# Side-chain replacements in a minibinder against a Bacillota FMN reductase-like protein

The site on this NADPH-dependent FMN reductase-like domain-containing protein from Bacillota poses a mixed chemical problem. Its helices present methionines and other nonpolar side chains, while the adjoining loops mingle glycine, proline and polar residues. A binder has to cover the greasy surface without stripping water from polar groups and leaving them unpaired.

Target sequence: MKVTVINGSPRGSNGNTNVIIEKFLKGAVDAGAKTVNIQLSEKNINHCMGCHICWTKGPAQCVIKDDMLEIMMHMGDADIIVFASPVQFGNISGMLKVFMDRMTMIGGPGEQQKPAVPADNSSQVKIPKLMMISSCGLDDAKEFDVTSLWINRVAEKVHMELSGEIYFTKSRCLNENSDLFKDEKQEYFKLLEKTGYEMAAHMKLSTEVKNLLERRGF

The starting binder has 68 residues and meets the target with two helices: GREMRDRQIVFTIFQNTIAILESQKEISELEAKPPSEAREARIGELRARIAALEGANRNLIQELARLQ

Structure prediction before any mutation:
């Protein structure tokens, strides 16, 4: 079992969203998963040029050579794919969006072409599940409305199950070196570890965990 | 059902695309080395694999678009 996180935070491992990621992944590791936490801030991902060559000539025909293949390889053998981003100006980060625009190669309409080789037997392919992780500095859960709509549309477009969404308001408290909210932080961290454990062990979340995650904060 | 088949198709296209890109990268790395009989044999194998995966993707893309 493998869990791959794609973190679109511009601050990478220093951001508040990464605190949530690390606790979730600890729970997954406790259930025996291998984990990868990809920091997009450390990768070279260029903007999609909108040329549509991937649609007319095939998905592998993108002319841009950068870190996309490395990241795609970690997604291709994952059982759980997690997209993560802080709320940035009311949406996911531009960094995550740049990466996701490159995935256009998979979601294009088919071109009319005569088949040239035998069809692949794809009926035995193990399909990964999706999750979303986001945080915001404001004390307003409405800050996640656009992000939630976006990830739901992505899941539909790629025909994958969205198994969970983890959203946390007032995220600065997660990184603070103080005793303020110490007990609430510890309780939330255990919820995140339990969430990661359940996903890695069962490929689904219990009703208890889902209900607690709906609090979106303390 | 058809929705499950579409899920299988999309992820298979993704995996095939990764395999094509990996094979293209290996060809590029081999082409940067001195010519040898082993190098040319491996390049030939990789080109055959790419062709097969490209054909599979064309069929899967057409099935997903309901053109077959």
């Amino acid at each position: 079992m493998k869990v791959t996180v794609i973190n679109g935070s511009p601050r990478g491992s220093n951001g508040n969203t990464n605190v949530i990621i690390e606790k979730f992944l600890k729970g997954a590791v406790d259930a025996g998963a291998k984990t990868v936490n990809i920091q997009l801030s450390e990768k070279n991902i260029n903007h999609c040029m909108g040329c549509h060559i991937c649609w007319t000539k095939g998905p592998a025909q993108c002319v841009i050579k950068d870190d996309m293949l490395e990241i795609m390889m970690h997604m291709g053998d994952a059982d759980i794919i997690v997209f993560a981003s802080p709320v940035q100006f009311g949406n996911i980060s531009g960094m995550l969006k740049v990466f996701m625009d490159r995935m256009t190669m998979i979601g294009g309409p088919g071109e009319q072409q005569k088949p040239a080789v035998p069809a692949d037997n794809s009926s035995q392919v193990k399909i990964p599940k999706l999750m979303m992780i986001s945080s915001c500095g404001l004390d307003d859960a409405k800050e996640f409305d656009v992000t939630s709509l976006w990830i739901n549309r992505v899941a539909e477009k790629v025909h994958m199950e969205l198994s969970g969404e983890i959203y946390f308001t007032k995220s600065r408290c997660l990184n603070e070196n103080s005793d303020l909210f110490k007990d609430e932080k510890q309780e939330y961290f255990k919820l995140l570890e339990k969430t990661g454990y359940e996903m890695a062990a069962h490929m689904k979340l219990s009703t208890e965990v889902k209900n607690l995650l709906e609090r979106r904060g303390f | 059902g058809r929705e499950m088949r579409d899920r299988q198709i999309v992820f298979t296209i993704f995996q095939n695309t990764i395999a094509i890109l990996e094979s293209q990268k290996e060809i590029s790395e081999l082409e940067a080395k001195p010519p040898s009989e082993a190098r040319e044999a491996r390049i030939g194998e990789l080109r055959a694999r790419i062709a097969a995966l490209e054909g599979a993707n064309r069929n899967l893309i057409q099935e997903l678009a309901r053109l077959q």

No binder here has been made or tested; structures and binding effects alike are computed predictions. Each variant is built on, and compared with, the best design so far, called the template.

Variant 1. Arginine goes in place of Ile61, on the binder's second helix. Against the target, this form is predicted to perform far better than the template. Isoleucine rests against target Pro59 and Gly110, whereas arginine lies along Gly108 and Pro109 and hydrogen-bonds to the backbone of Ile106 and Gly108. A glycine-rich loop leaves its carbonyls accessible, so a long donor side chain probably suits it better than a hydrocarbon. Other contacts shift too, including a new salt bridge from binder Arg7 to target Glu161. Arg61 is carried forward.

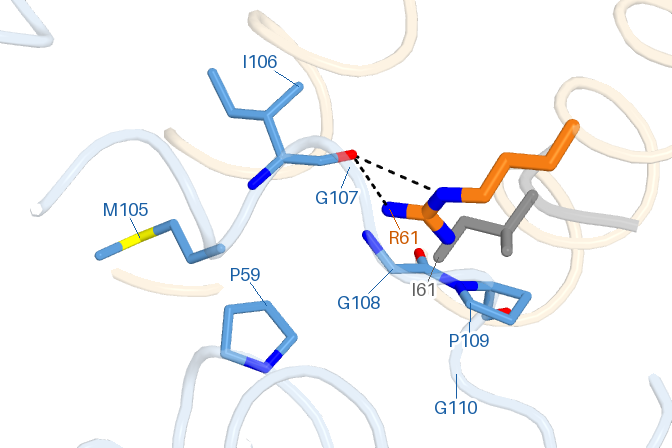
Arginine (orange) in place of binder Ile61 (gray), with target Pro59 and Met105 through Gly110 in blue. Here and below, any dashes link polar atoms that lie close in one sampled model; a bond that most other predictions lack is treated as absent in the text.

Variant 2. With tyrosine in place of Thr12 on the first helix and methionine in place of Asn59 on the second, the binder is expected to bind much less strongly. Threonine sits against target Ser122, but tyrosine only grazes Ser122 and Val125. Methionine trades faint contacts with target Ala116, Val117 and Pro118 for a firmer one with Pro115, and binder Phe11 loses target Gly76. The larger side chains may fit this loop poorly, though neither can be blamed alone. The template is unchanged.

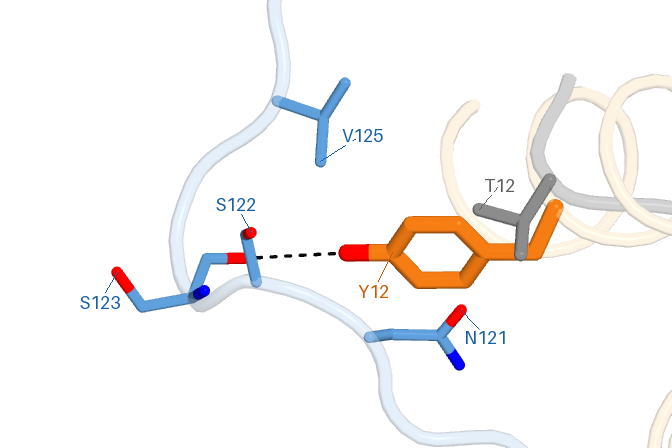
Tyrosine in place of binder Thr12, beside target Asn121, Ser122, Ser123 and Val125.

Variant 3. Lysine stands in place of Glu54, on the second helix. This variant's predicted affinity sinks far below the template's. Glutamate lies against target Gln113, while the lysine form cannot be placed reliably, so its contacts are unknown. Reversing the charge near target Lys57 could be unfavorable, but that is conjecture. Glu54 stays.

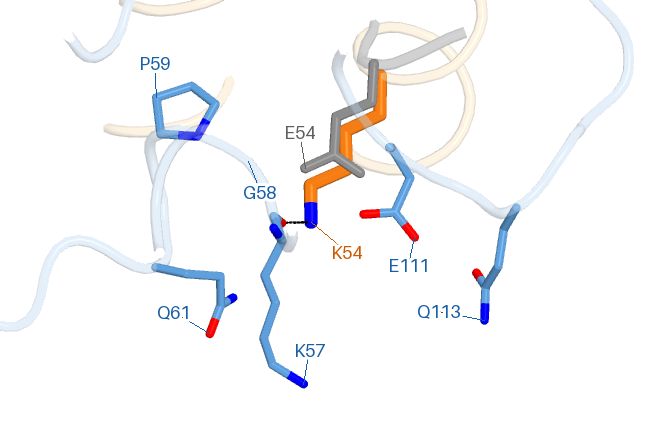
Lysine in place of binder Glu54, with target residues including Lys57, Gln61, Glu111 and Gln113.

Variant 4. The first helix takes phenylalanine in place of both Leu21 and Gln24. This form is modelled as performing far worse than the template. Leu21 nestles among target Pro59, Leu69 and Met72; the ring gives up Met72 and reaches Ala60 and Met105. Position 24 touches target Ala60 either way. Meanwhile binder Thr17 loses Met105, and binder Ile20 loses Pro59 and Ala60, suggesting that one or both rings displace their neighbors from the surface. Neither is kept.

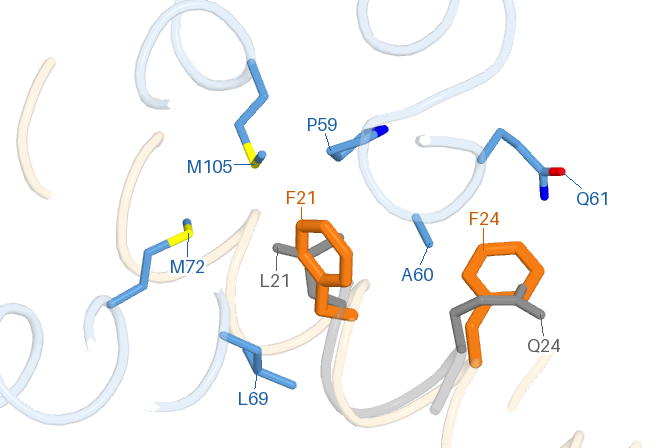
Phenylalanines in place of binder Leu21 and Gln24, near target Pro59, Ala60, Leu69, Met72 and Met105.

Variant 5. Given arginine in place of Phe11, on the first helix, the binder is predicted to bind about as strongly as before. Both side chains contact target Gly76, Val125 and Pro128. Arginine lets go of Met160 but hydrogen-bonds to the backbone of Met75, Gly76 and Ala78. Elsewhere, binder Arg7 loses its salt bridge and binder Gln8 parts from target Ile127. The new bonds may only repay these losses and the cost of taking a charge out of water. The template keeps Phe11.

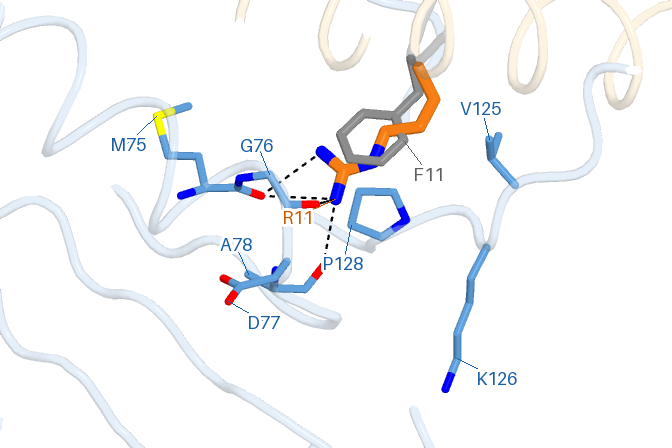
Arginine in place of binder Phe11, with target Met75 through Ala78, Val125, Lys126 and Pro128.

Variant 6. Leucine goes in place of Asp6 and alanine in place of Glu22, both on the first helix. The computed affinity rises above the template's. Leucine touches target His159, as aspartate does, and binder Gln68 gains a hydrogen bond to that histidine. Glutamate lies against target Leu69 and Met73, whereas alanine just skims Leu69. Removing a carboxylate from a nonpolar patch could help even at the price of contact, but the two effects are not separated here. Both replacements join the template.

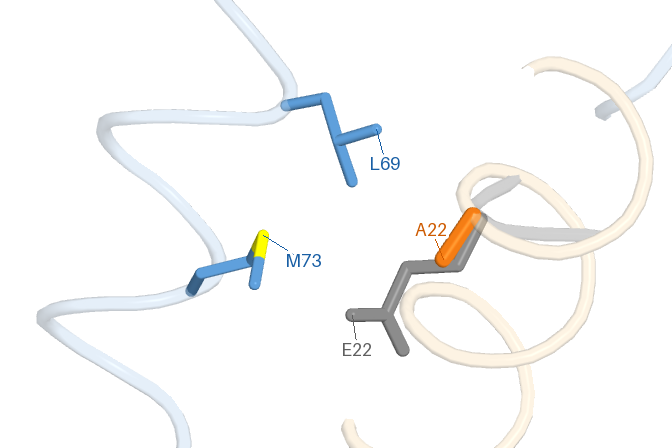
Alanine in place of binder Glu22, opposite target Leu69 and Met73.

Variant 7. The first helix carries leucine in place of both Ile13 and Ile20. Its predicted performance is on a par with the template's. Position 13 draws back from target Ile106, while position 20 still covers target Pro59 and Ala60. Leucine has the same size and nonpolar character as isoleucine, which probably explains the tolerance. The isoleucines remain.

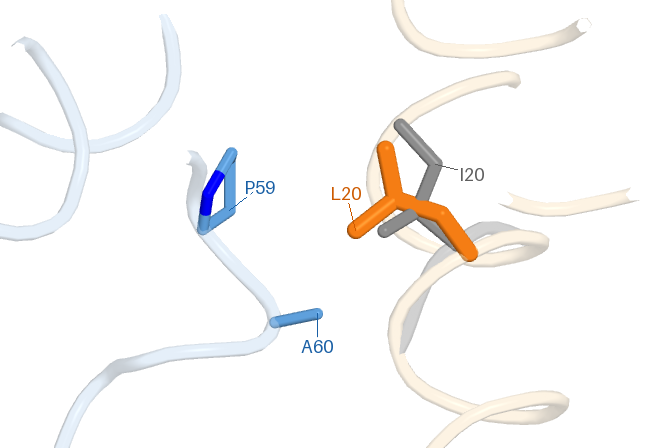
Leucine in place of binder Ile20, beside target Pro59 and Ala60.

Variant 8. If the first helix has leucine in place of Gln24, the binder is expected to bind less strongly. Either residue touches target Ala60, but binder Thr17 loses target Met105 and binder Ile20 loses target Pro59. The same losses accompany the phenylalanine pair, so a bulky hydrophobe at position 24 may unsettle this stretch of helix. Gln24 is retained.

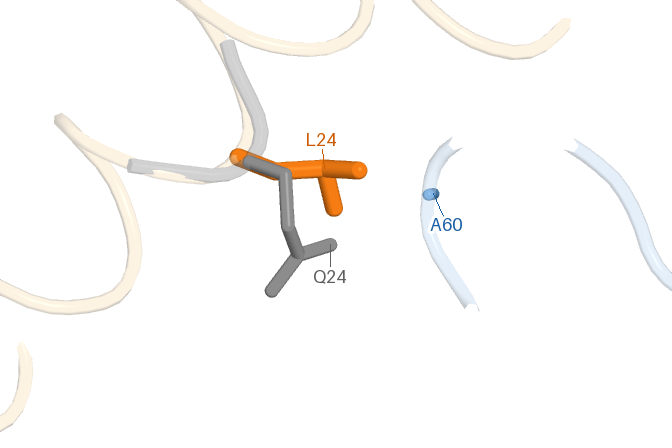
Leucine in place of binder Gln24, next to target Ala60.

Variant 9. With proline in place of Leu6 and serine in place of Ile20, both on the first helix, the modelled affinity stays about level with the template's. Proline maintains contact with target His159, although binder Val10 loses it. Serine leaves target Pro59 and scarcely reaches Ala60, but binder Ile50 now meets Ala60, and binder Glu54 meets target Gly58 and Pro59. The second helix may thus cover what the first vacates. Neither replacement is adopted.

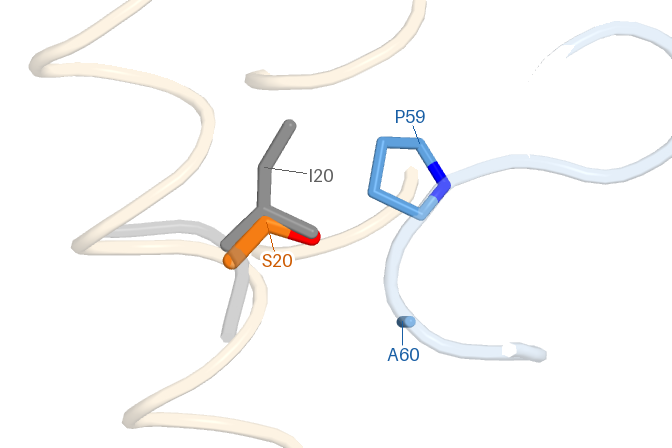
Serine in place of binder Ile20, with target Pro59 and Ala60.

Variant 10. Asparagine goes in place of Ala56, on the second helix. This form is predicted to perform much like the template. Alanine only brushes target Val117, and asparagine is similarly distant from Ala119 and Asp120. The position seems too peripheral for the added amide to find a partner. Ala56 stays.

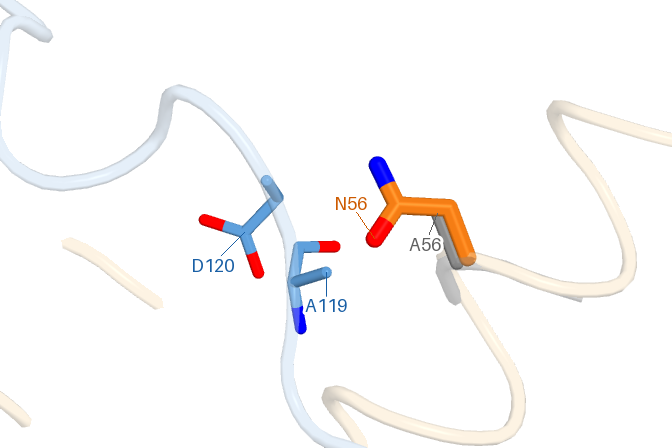
Asparagine in place of binder Ala56, near target Ala119 and Asp120.

Variant 11. With tryptophan in place of Arg7, on the first helix, the binder is predicted to bind far less strongly. Arginine lies against target Ile127 and His159. No trustworthy arrangement emerges for the tryptophan form, so there are no new contacts to explain the drop. A rigid ring may not fit where a flexible chain does, and the positive charge near target Glu161 may also matter. Arg7 is kept.

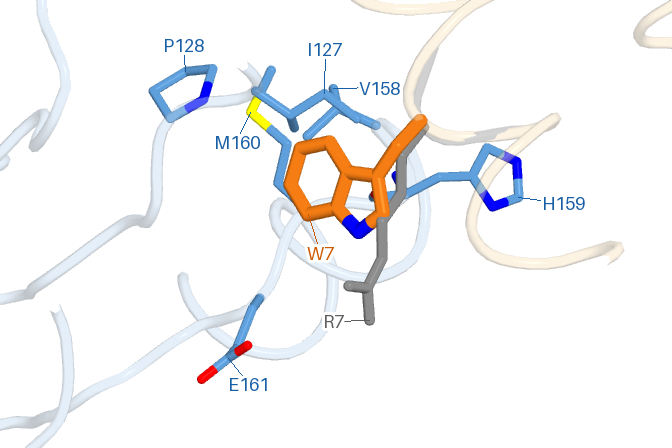
Tryptophan in place of binder Arg7, overlaid on the template's pose, with target Ile127, Pro128 and Val158 through Glu161.

Variant 12. Tyrosine stands in place of Lys25, on the first helix. The expected affinity remains roughly level with the template's. Both residues lean on target Leu69, and the ring apparently offers it little that lysine's hydrocarbon stem does not. The template is unchanged.

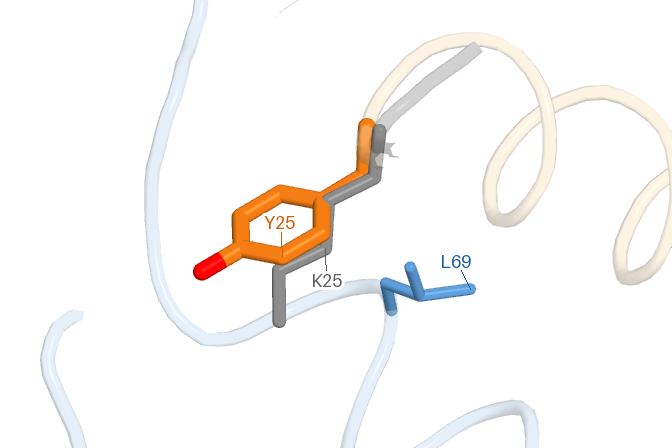
Tyrosine in place of binder Lys25, beside target Leu69.

Variant 13. The first helix takes methionine in place of Phe11. Against the target, this form is computed to perform better than the template. Methionine preserves contact with target Val125, Pro128 and Met160, and exchanges Gly76 for Ile127. Binder Gln15 now settles against Gly76, binder Arg7 hydrogen-bonds to the backbone of target His159, and binder Val10 shifts from His159 to Met160. Since arginine merely matches phenylalanine here, the advantage probably lies in being both flexible and nonpolar. Met11 is carried forward.

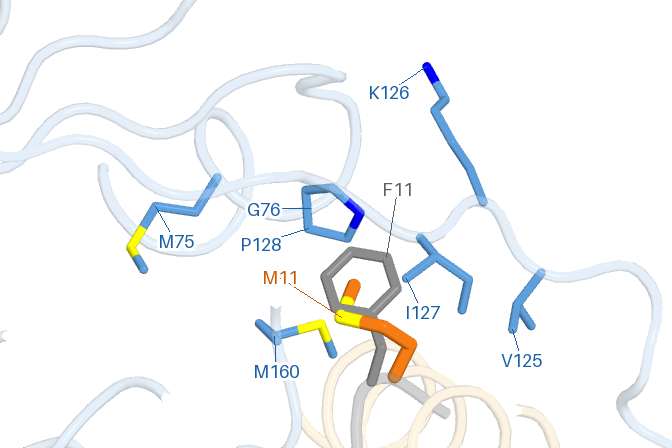
Methionine in place of binder Phe11, among target Met75, Gly76, Val125 through Pro128, and Met160.

Variant 14. Given leucine in place of Ile18, on the first helix, the binder is expected to bind less strongly. Both isomers contact target Met72 and Met73, and the only evident loss is the close fit of binder Gln15 against target Gly76. Isoleucine's branching may suit this surface better, though the contacts say little about why. Ile18 remains.

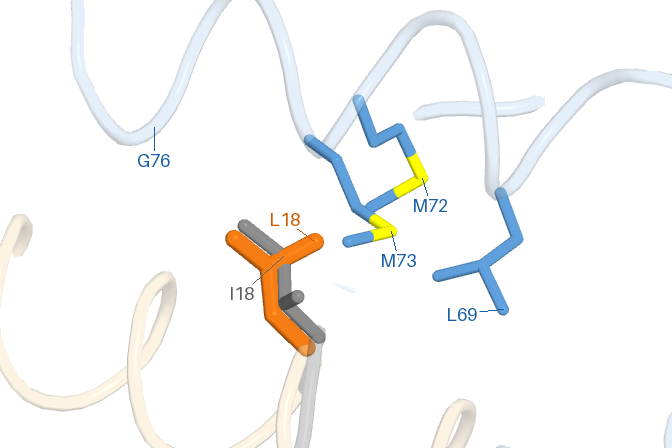
Leucine in place of binder Ile18, facing target Leu69, Met72, Met73 and Gly76.

Variant 15. Asparagine goes in place of Leu6, on the first helix, and the predicted affinity stays about level. Both touch target His159. Binder Gln68 loses its hydrogen bond there, while the gains include one from binder Arg61 to the backbone of target Gly108. Position 6 apparently need not be hydrophobic, so variant 6 may owe more to removing one or both acids than to adding leucine. Leu6 stays.

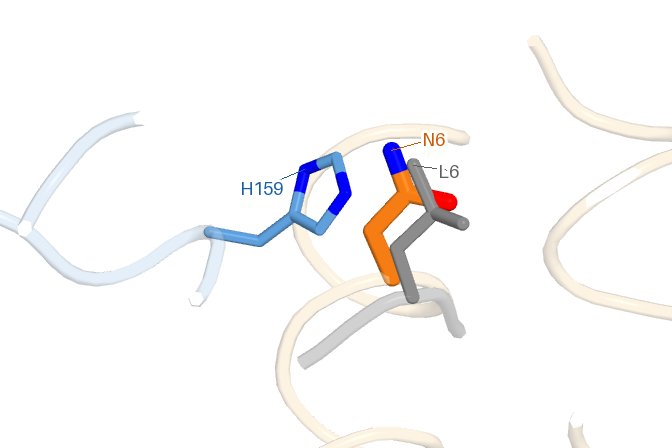
Asparagine in place of binder Leu6, next to target His159.

Variant 16. The second helix carries glutamine in place of Asn59. This form is modelled as performing on a par with the template. Asparagine grazes target Ala116, Val117 and Ala119, and glutamine only Ala116, so the longer amide seems to find nothing new to hold. Asn59 is retained.

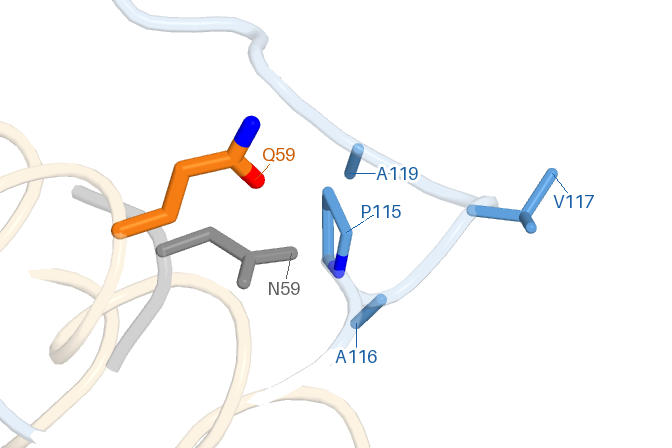
Glutamine in place of binder Asn59, alongside target Pro115, Ala116, Val117 and Ala119.

Variant 17. With asparagine in place of Gln68, at its nonhelical C-terminus, the binder is predicted to bind about as strongly as the template. Either amide hydrogen-bonds to target His159, and a mobile chain end can presumably absorb the difference in length. Gln68 stays.

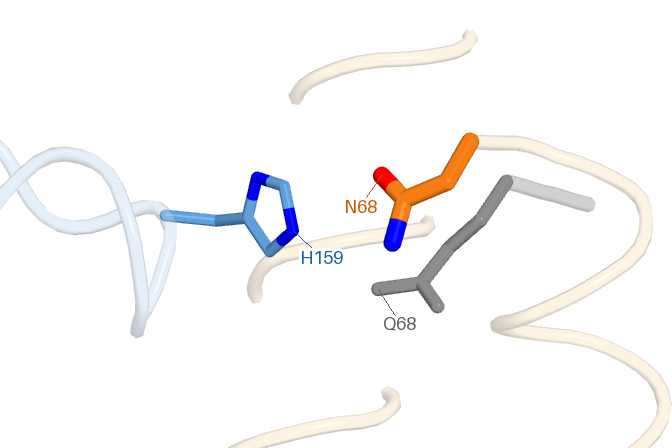
Asparagine in place of binder Gln68, with target His159.

The best design overall is variant 13, which differs from the start by Leu6, Met11, Ala22 and Arg61. It is predicted to bind far better than the starting binder, and its interface is modelled with confidence.

Final sequence: GREMRLRQIVMTIFQNTIAILASQKEISELEAKPPSEAREARIGELRARIAALEGANRNLRQELARLQ

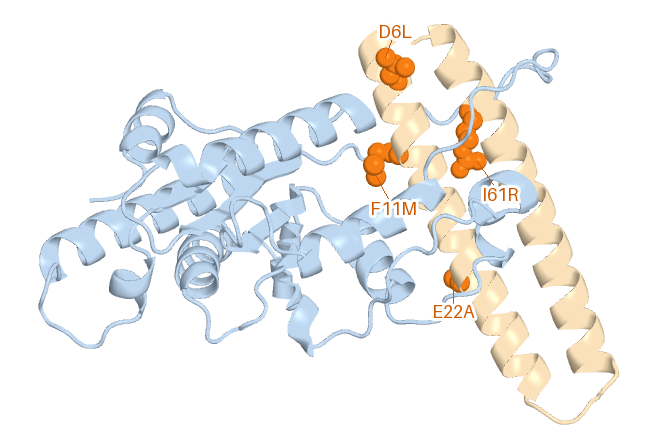
The whole final complex, with the target pale blue, the binder pale orange and the side chains that differ from the start as orange spheres.

For this target, the predictions favor a closely fitted nonpolar face on the binder's first helix. Phe14, never varied here, contacts target Met72, Met75, Gly76, Met103 and Ile106, and binder Thr17, Ile18 and Leu21 extend that face toward target Pro59, Leu69 and Met73. Binder position 11 does best with flexible, nonpolar methionine. Around this core, the favored design offers hydrogen bonds to the target's backbone: from Arg61 to the loop following Ile106, from Gln15 to Gly76, and from Arg7 to His159. Arginine at position 61 brings the largest predicted gain.

The predictions argue against tryptophan at binder position 7, lysine at 54, and leucine at 18 or 24. They also disfavor three combinations, judged only as pairs: Tyr12 with Met59, Phe21 with Phe24, and Asp6 with Glu22. Binder positions 13, 20, 25, 56 and 68 tolerate the replacements tried without benefit. Added bulk or hydrophobicity is no general recipe here, and each side chain is best judged by how it suits its own patch and what it does to its neighbors' contacts.